# Antibody substitutions at a helical site on the UPF0235 protein HC869_02820

An arginine on a helix, flanked by acidic and hydrophobic side chains, marks the site on UPF0235 protein HC869_02820, from Alphaproteobacteria, that this antibody Fv is designed to cover. All structures and binding effects described here come from computational prediction, not from experiment.

Target sequence, possibly a single domain: MGLGGDPWRRGKSGIEVRARVVPRSSKDQVEGIDETPQGPALRVRVRAVPDKGQANRSVEKTVADWLGVPRTSVAITAGTTSRVKLVAIAGKPDFVEAVIRDRVAELKPS

Starting Fv: VH: EVQLVESGGGLVKPGGSLKLSCAASGFTLSDGLMSWVRQSPEKRLEWVAEVIKSGSSTYYPDTLTGRFTISRDNAKNTLYLEMTSLRSEDTAMYYCASRTNKTNYWGQGTLVTVSA VL: DIVMTQSPSSLAVSVGEKVTMSCRSSQSIEEIFLLRNYRAWFQQKPGQSPKMLIYWLNKRASGVPDRFTGSGSGTDFTLTISSVQAEDLAVYYCKQIAFPYTFGGGTKLEIK

The two are predicted to dock like this:
Amino acid sequence: MGLGGDPWRRGKSGIEVRARVVPRSSKDQVEGIDETPQGPALRVRVRAVPDKGQANRSVEKTVADWLGVPRTSVAITAGTTSRVKLVAIAGKPDFVEAVIRDRVAELKPS
Amino acid sequence: EVQLVESGGGLVKPGGSLKLSCAASGFTLSDGLMSWVRQSPEKRLEWVAEVIKSGSSTYYPDTLTGRFTISRDNAKNTLYLEMTSLRSEDTAMYYCASRTNKTNYWGQGTLVTVSA
Amino acid sequence: DIVMTQSPSSLAVSVGEKVTMSCRSSQSIEEIFLLRNYRAWFQQKPGQSPKMLIYWLNKRASGVPDRFTGSGSGTDFTLTISSVQAEDLAVYYCKQIAFPYTFGGGTKLEIK
């Protein structure tokens, strides 16, 4: 399993974040970082069932709320039917990276 | 108890180089967002460099890019700042700092003086 | 770069008084990304290194007394100490993380 890298990277159109989704949770929350076969990912709990666009919209909202950014700046770009998703964050890349670094530093150590 | 201890400061002539060290105890470097921050004689604080928890990416302000390099050695639990092409405006107290969940640790600093 | 301007540059108060100090950014982080939360306050007591007091606009760092409160909107944000104690003698710095990170010039708090 690849333990190199971070749950985020610079992509073609901005910053992308890998998210591992835990549906049917008691809360909507970014909790920590999990290892996945695709690499490190933010653990994102959502109340939504693992179905269609409902879970995807909940993931986008939960990540946007965690970052304190508009929901319209957050979109799933890959893995729409998968528990491991790529989430794009709109904005200046250097600023978005700084925001993500600070928010990840706030998460409890794994 | 967390301690961060900087070393390697000193007097250096313009154009010279120094490598600063920050030894951590009670804290694993990869658990924190690690930074160097300097304080001028006029007491102004300036962010200098940062390495993320995974160690895969480093960040610098544009004015220092190419001259300063942050790195770390996880086996020695030590953070480094390599400084080259030093100028008089680089004279400052250099602090090693860590950002973790709800807290932020700083060392006591190491003084770098750049003077002819 | 976002310039952080602090005011006042210094002030002196008696123990028990309320203190408010402010920081103005040259550009609103909220206007860029609707992100007002990326502001912090640091305390540096004489002979010591800085310590984080407030992060995420208004959250107290671990171990920070509740007399310290952060707030703000737009380009302005403030640090308030509701009842100053003798140990609060320090220089206070604001910081923002819209890249690159920048600090204000500091506000020196003295105790009469």
């Amino acid at each position: 399993m690849g333990l190199g890298g971070d749950p985020w990277r610079r992509g073609k159109s901005g910053i992308e974040v890998r998210a591992r989704v835990v549906p049917r949770s008691s809360k909507d929350q970014v909790e920590g970082i999990d290892e996945t076969p695709q690499g490190p990912a933010l653990r994102v709990r959502v109340r939504a069932v693992p179905d269609k666009g409902q879970a995807n919209r909940s993931v986008e909202k939960t990540v946007a709320d965690w970052l304190g950014v508009p929901r319209t700046s957050v979109a799933i770009t890959a893995g729409t039917t998968s528990r491991v998703k790529l989430v794009a964050i709109a904005g200046k890349p250097d600023f978005v990276e700084a925001v993500i670094r600070d928010r990840v530093a706030e998460l409890k150590p794994s | 108890e967390v301690q961060l201890v900087e070393s390697g400061g000193g007097l250096v002539k313009p154009g010279g180089s120094l490598k600063l060290s920050c030894a951590a105890s009670g804290f694993t470097l990869s658990d924190g967002l690690m930074s160097w921050v300097r304080q001028s004689p006029e007491k102004r604080l300036e962010w200098v460099a940062e390495v993320i928890k995974s160690g895969s990416s480093t960040y610098y302000p544009d004015t220092l890019t190419g001259r300063f390099t942050i790195s770390r050695d996880n086996a020695k639990n030590t953070l480094y700042l390599e400084m080259t092409s030093l100028r008089s405006e680089d004279t400052a107290m250099y602090y090693c700092a860590s950002r973790t969940n709800k807290t932020n640790y700083w060392g006591q600093g190491t003084l770098v003086t750049v003077s002819a | 770069d976002i310039v952080m301007t602090q005011s006042p540059s210094s002030l002196a108060v008696s123990v028990g008084e309320k203190v408010t100090m402010s920081c103005r950014s040259s550009q609103s982080i909220e206007e860029i990304f609707l992100l007002r939360n990326y502001r912090a306050w640091f305390q540096q007591k004489p002979g010591q290194s800085p310590k984080m007091l407030i992060y995420w606009l208004n959250k107290r760092a671990s171990g920070v007394p509740d007399r310290f409160t952060g707030s703000g909107s737009g380009t302005d944000f403030t640090l308030t100490i509701s009842s100053v104690q003798a140990e609060d003698l320090a220089v206070y710095y604001c910081k923002q993380i819209a890249f690159p990170y920048t600090f204000g010039g500091g506000t020196k708090l003295e105790i009469k």

Numbering runs sequentially along each chain. Antibody residues are marked heavy or light, and unmarked residues belong to the target. Each trial is compared with the current lead, initially the starting Fv.

## 1. Light p.Leu34Phe

Light p.Leu34Phe, in CDR-L1, is predicted to diminish binding sharply. The leucine rests against Pro70 in a target loop, whereas the variant cannot be placed reliably. A rigid aromatic ring may be too bulky here.

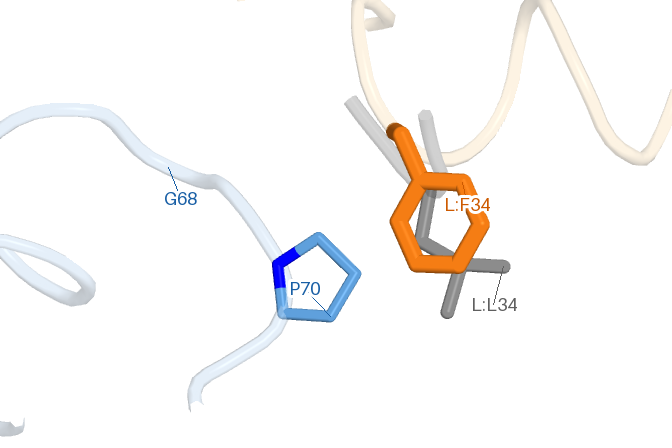
Light p.Leu34Phe near Gly68 and Pro70, with the old side chain gray, the new one orange and target residues blue. These views use one predicted model apiece and draw its polar contacts as dashes; the text goes by what most predictions agree on, which may be fewer bonds.

## 2. Light p.Ile97Phe and p.Phe99Trp

With light p.Ile97Phe and p.Phe99Trp in CDR-L3, predicted affinity decreases greatly. Light Ile97 lies against Asp102, and light Phe99 against Asp94 and Phe95. Enlarging both leaves the binding mode uncertain, perhaps by crowding the helix, though neither can be singled out.

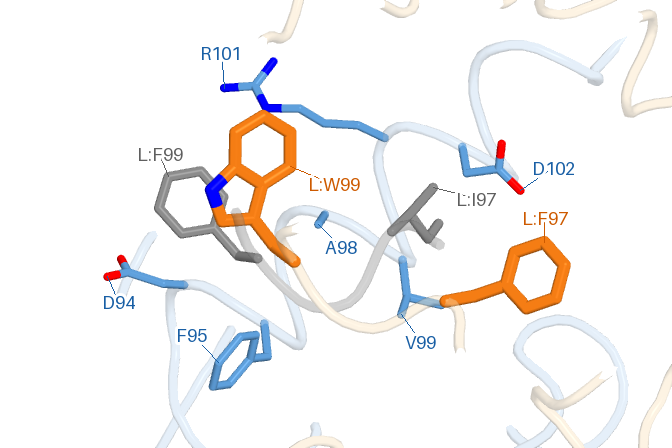
Light p.Ile97Phe and p.Phe99Trp beside Asp94, Phe95, Ala98 and Asp102.

## 3. Heavy p.Ser54Gln and p.Tyr59Trp

The CDR-H2 pair heavy p.Ser54Gln and p.Tyr59Trp is expected to hurt badly. The serine hydrogen-bonds to Asp6, while the tyrosine bonds to Glu97 and leans on it and Arg101. Both hydroxyls are removed, and no dependable complex emerges.

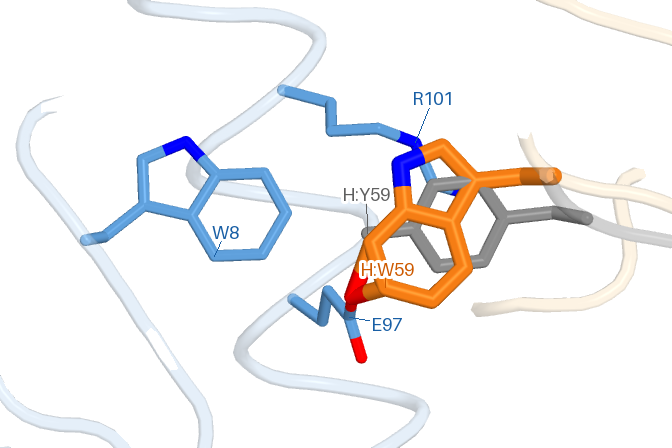
Heavy p.Tyr59Trp near Trp8, Glu97 and Arg101.

## 4. Heavy p.Lys102Gly

Heavy p.Lys102Gly, in CDR-H3, is predicted to boost binding greatly. The lysine only grazes Glu106, but the glycine hydrogen-bonds to it through its backbone. Heavy Asn101 trades its backbone bond with Ala105 for one with Glu106, and heavy Lys53 reaches the Leu107 backbone. Glycine's flexibility probably lets the loop settle around the end of the helix. This variant becomes the current lead.

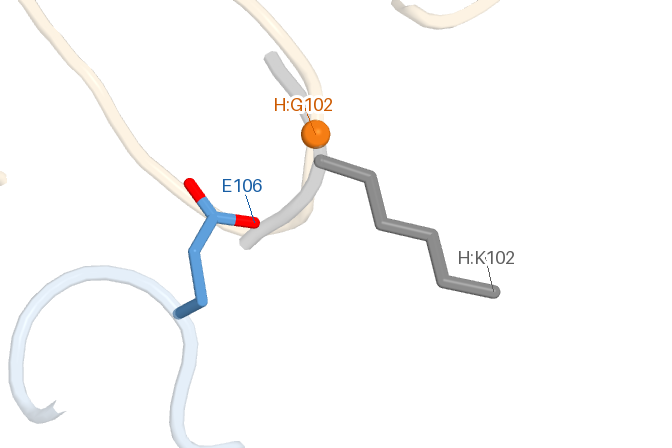
Heavy p.Lys102Gly beside Glu106.

## 5. Light p.Leu34Val and p.Arg36Lys

Light p.Leu34Val and p.Arg36Lys, both in CDR-L1, leave predicted affinity essentially unchanged. The leucine's contact with Val69 and the arginine's faint touch on Gly68 disappear, while heavy Asn101 regains its bond to Ala105. The lost contacts seem to matter little in this lead, which is retained.

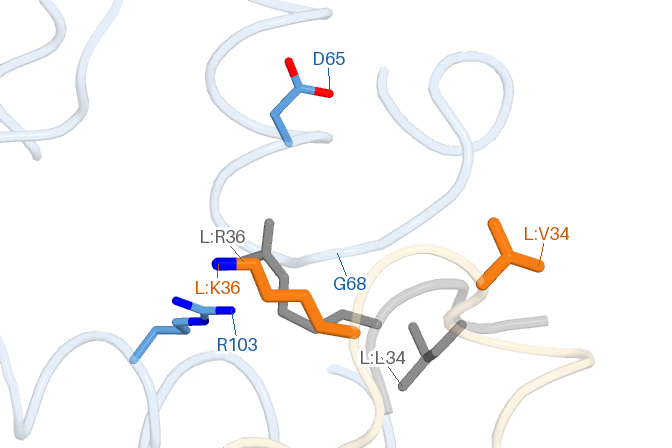
Light p.Leu34Val and p.Arg36Lys near Asp65, Gly68 and Arg103, with the old binder laid onto the new pose.

## 6. Heavy p.Tyr59Glu and p.Arg99Ile

Predicted affinity decreases steeply with heavy p.Tyr59Glu and p.Arg99Ile. The first puts a negative charge beside Glu97, and the second removes CDR-H3's salt bridges to Asp102 and Glu106. Either could explain why the model finds no convincing placement.

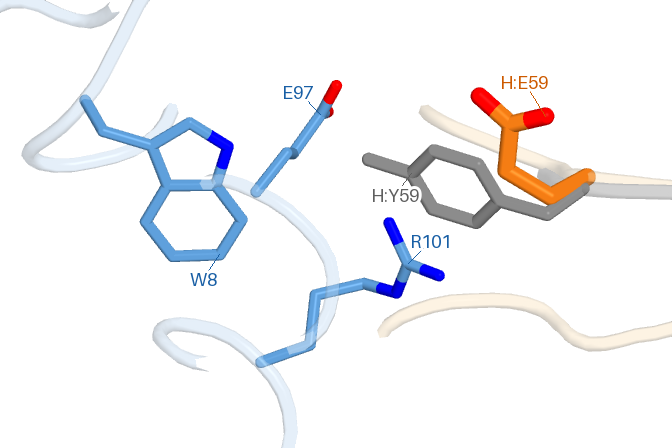
Heavy p.Tyr59Glu near Trp8, Glu97 and Arg101, with the variant laid onto the earlier design's pose.

## 7. Heavy p.Lys53Arg and p.Asn101Lys

Heavy p.Lys53Arg and p.Asn101Lys together are expected to help. In CDR-H2, the arginine keeps the lysine's bond to the Leu107 backbone, adds one to the Val104 backbone and lies against Val104 and Pro109. Its guanidinium group is well suited to the free carbonyls at a helix end. In CDR-H3, heavy Lys101 replaces the asparagine's bond to Glu106 with side-chain packing and a backbone bond to Ala105. The credit cannot be divided, and both enter the current lead.

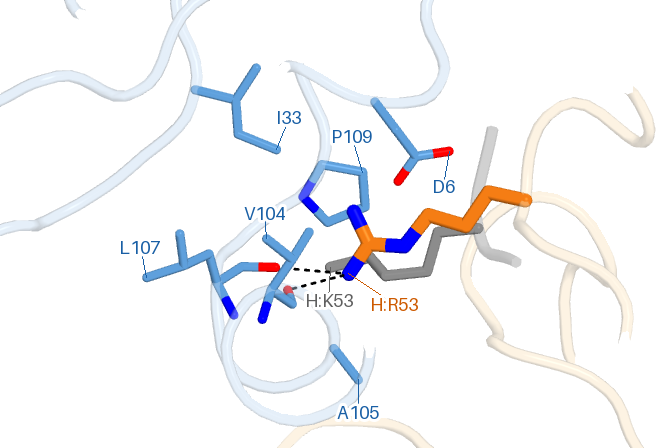
Heavy p.Lys53Arg near Val104, Ala105, Leu107 and Pro109.

## 8. Heavy p.Leu33Val and light p.Tyr38His

Combining heavy p.Leu33Val with light p.Tyr38His is predicted to diminish binding markedly. The shorter valine in CDR-H1 keeps Ala105 but loses Arg101. In CDR-L1, histidine retains Val99 but gives up the tyrosine's bond to the Leu67 backbone and its contact with Arg103. Lost reach on either chain may contribute.

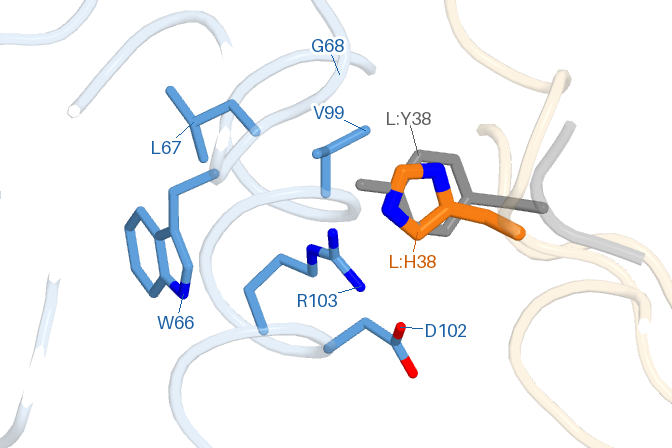
Light p.Tyr38His near Leu67, Val99 and Arg103.

## 9. Heavy p.Ile52Leu

Heavy p.Ile52Leu, in CDR-H2, is expected to hurt. Leucine still meets Trp8 and Arg101 but loses Asp6. Elsewhere, heavy Arg53 leaves Pro109 and light Tyr55 loses its bond to Glu106, despite some new light-chain packing. Since the residues are the same size, branching may be what matters.

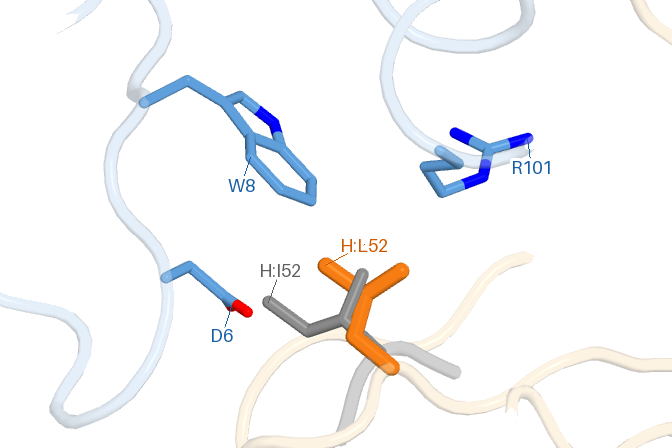
Heavy p.Ile52Leu beside Asp6, Trp8 and Arg101.

## 10. Heavy p.Ile52Val and light p.Tyr38Gln

Predicted affinity holds steady with heavy p.Ile52Val and light p.Tyr38Gln, and the lead stands. Valine loses Asp6 just as leucine does, so its isoleucine-like β-branching may be why it is tolerated. Glutamine forfeits the same contacts as the histidine of trial 8, so those losses alone do not explain that decline.

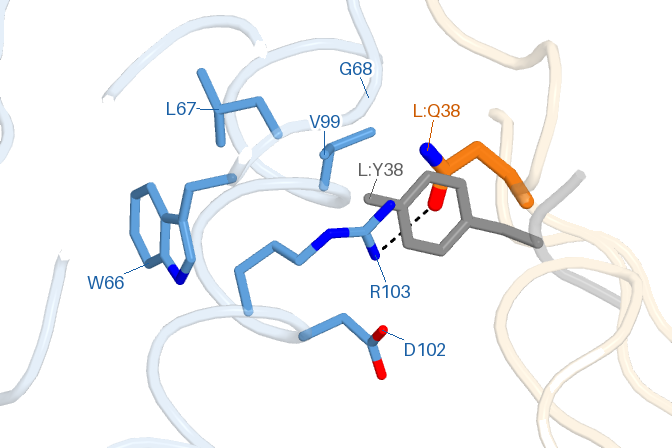
Light p.Tyr38Gln near Leu67, Val99 and Arg103.

## 11. Heavy p.Lys101Tyr

Heavy p.Lys101Tyr makes no appreciable difference to predicted binding and is not kept. The backbone bond to Ala105 persists, while the side chain moves from Glu106 to Leu107, Lys108 and Pro109. A positive charge appears unnecessary at this position.

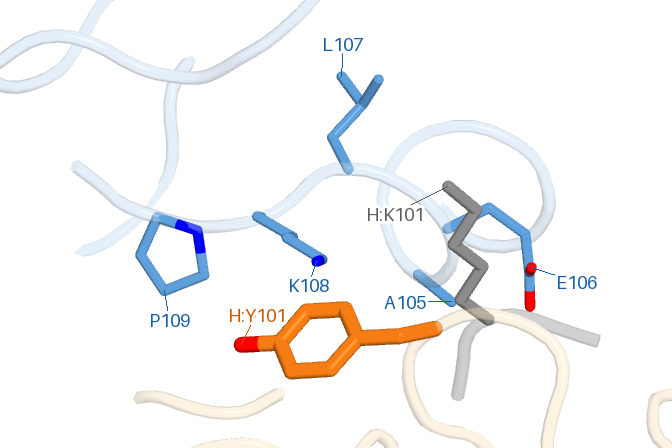
Heavy p.Lys101Tyr along the stretch from Ala105 to Pro109.

## 12. Heavy p.Tyr59Ser

With heavy p.Tyr59Ser, predicted affinity decreases. Serine hydrogen-bonds to Arg101 but loses the bond to Glu97 and the ring's packing on both residues. Tyrosine seems to supply reach and surface together, consistent with the paired substitutions of trials 3 and 6.

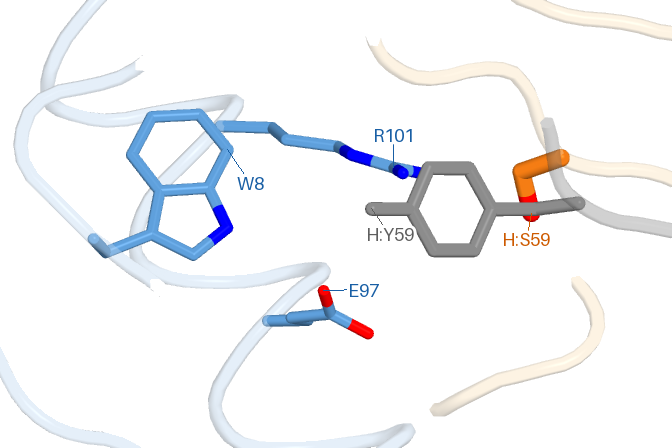
Heavy p.Tyr59Ser near Trp8, Glu97 and Arg101.

## 13. Heavy p.Thr100Asn and light p.Arg36Lys

Heavy p.Thr100Asn with light p.Arg36Lys is predicted to diminish binding. Either residue at heavy position 100, in CDR-H3, merely brushes Ala105 and Glu106. In the current lead, however, light Arg36 bonds to the backbone of Asp65, Trp66 and Gly68, despite the like charge of Arg103 nearby, and lysine keeps none of this. Having more to lose may explain the contrast with trial 5, although the heavy substitution could also contribute.

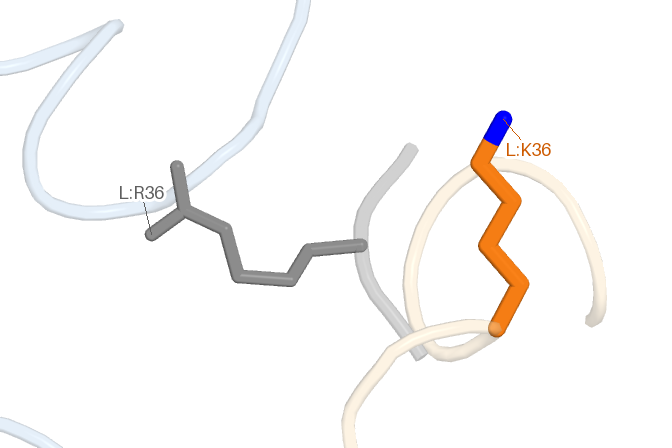
Light p.Arg36Lys, with the old binder laid onto the new pose and no target residue close enough to draw.

## 14. Light p.Arg36Ile and p.Tyr101Phe

Light p.Arg36Ile and p.Tyr101Phe are expected to hurt considerably. The isoleucine side chain cannot donate hydrogen bonds, and the residue loses steady contact with the target. In CDR-L3, phenylalanine stays against Ala98 but lacks the hydroxyl that bonds to Arg101. Both polar losses may count.

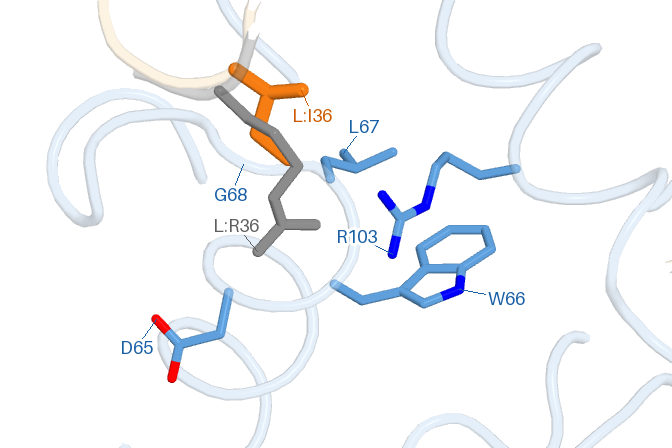
Light p.Arg36Ile with Asp65, Trp66, Gly68 and Arg103.

## 15. Heavy p.Thr100Asp and light p.Leu35Tyr

A large decrease in predicted affinity follows heavy p.Thr100Asp and light p.Leu35Tyr. The aspartate brings negative charge near Glu106, and the tyrosine enlarges a CDR-L1 residue that fits against Gly68, Val69 and Pro70. Repulsion or crowding is plausible, but the modelled complex is too uncertain to show either.

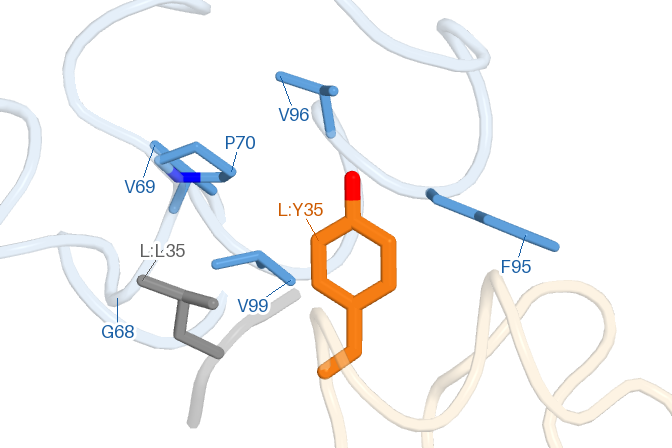
Light p.Leu35Tyr near Gly68, Val69, Pro70 and Phe95, with the variant laid onto the earlier design's pose.

## 16. Heavy p.Glu50Ser

Heavy p.Glu50Ser, in CDR-H2, is predicted to diminish binding severely. The glutamate forms a salt bridge with Arg101, which a short, neutral serine cannot reproduce, and the Fv no longer docks reliably. As the only substitution, it suggests that this charge pair anchors the interface.

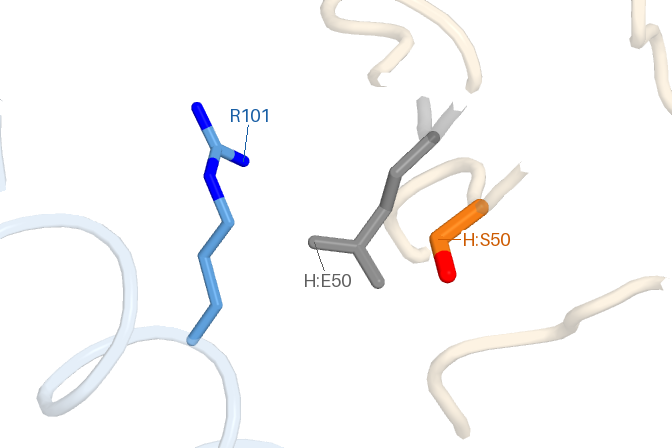
Heavy p.Glu50Ser beside Arg101.

## 17. Light p.Tyr55Arg and p.Phe99Pro

Predicted affinity increases with light p.Tyr55Arg and p.Phe99Pro. The framework arginine turns a hydrogen bond with Glu106 into a salt bridge. The compact proline keeps Phe95 and exchanges Asp94 for Ala98, while CDR-L1 gains contact with Val69 and Pro70. Charge pairing and a closer fit may both help, even though heavy Lys101 loses its bond to Ala105. Both substitutions are carried forward.

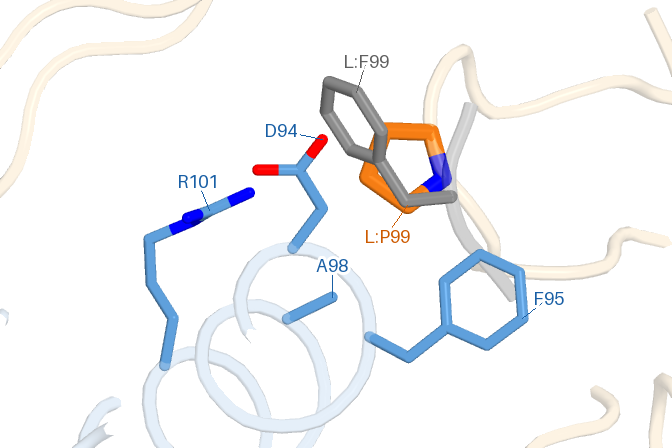
Light p.Phe99Pro near Asp94, Phe95, Ala98 and Arg101.

## The resulting design and what the target favors

The best design carries heavy p.Lys53Arg, p.Asn101Lys and p.Lys102Gly with light p.Tyr55Arg and p.Phe99Pro. Its interface is modelled with confidence, and its predicted affinity is far above that of the starting Fv.

Final Fv: VH: EVQLVESGGGLVKPGGSLKLSCAASGFTLSDGLMSWVRQSPEKRLEWVAEVIRSGSSTYYPDTLTGRFTISRDNAKNTLYLEMTSLRSEDTAMYYCASRTKGTNYWGQGTLVTVSA VL: DIVMTQSPSSLAVSVGEKVTMSCRSSQSIEEIFLLRNYRAWFQQKPGQSPKMLIRWLNKRASGVPDRFTGSGSGTDFTLTISSVQAEDLAVYYCKQIAPPYTFGGGTKLEIK

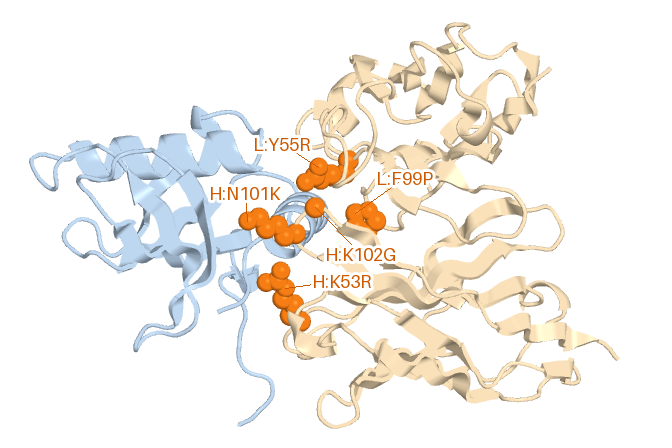
The final complex, with the target pale blue, the binder pale orange and side chains that differ from the start as orange spheres.

The predictions favor a binder that matches the charges along the helix. Arg101 calls for a carboxylate at heavy 50, supported by tyrosines at heavy 59 and light 101. Asp102 and Glu106 suit arginine at heavy 99, and Glu106 also pairs with arginine at light 55 and the backbone of glycine at heavy 102. The exposed backbone from Val104 to Leu107 suits arginine at heavy 53.

Around these polar contacts, the models prefer modestly sized hydrophobic residues: a β-branched one at heavy 52 against Trp8, and leucines at light 34 and 35 with proline at light 99 around Phe95. They argue against removing the Arg101 salt bridge or shortening heavy Tyr59, and against an aromatic ring at light 34. More tentatively, since the evidence comes from paired substitutions, they discourage replacing light Arg36, placing acids near Glu97 or Glu106, and adding bulk at light 35, 97 or 99.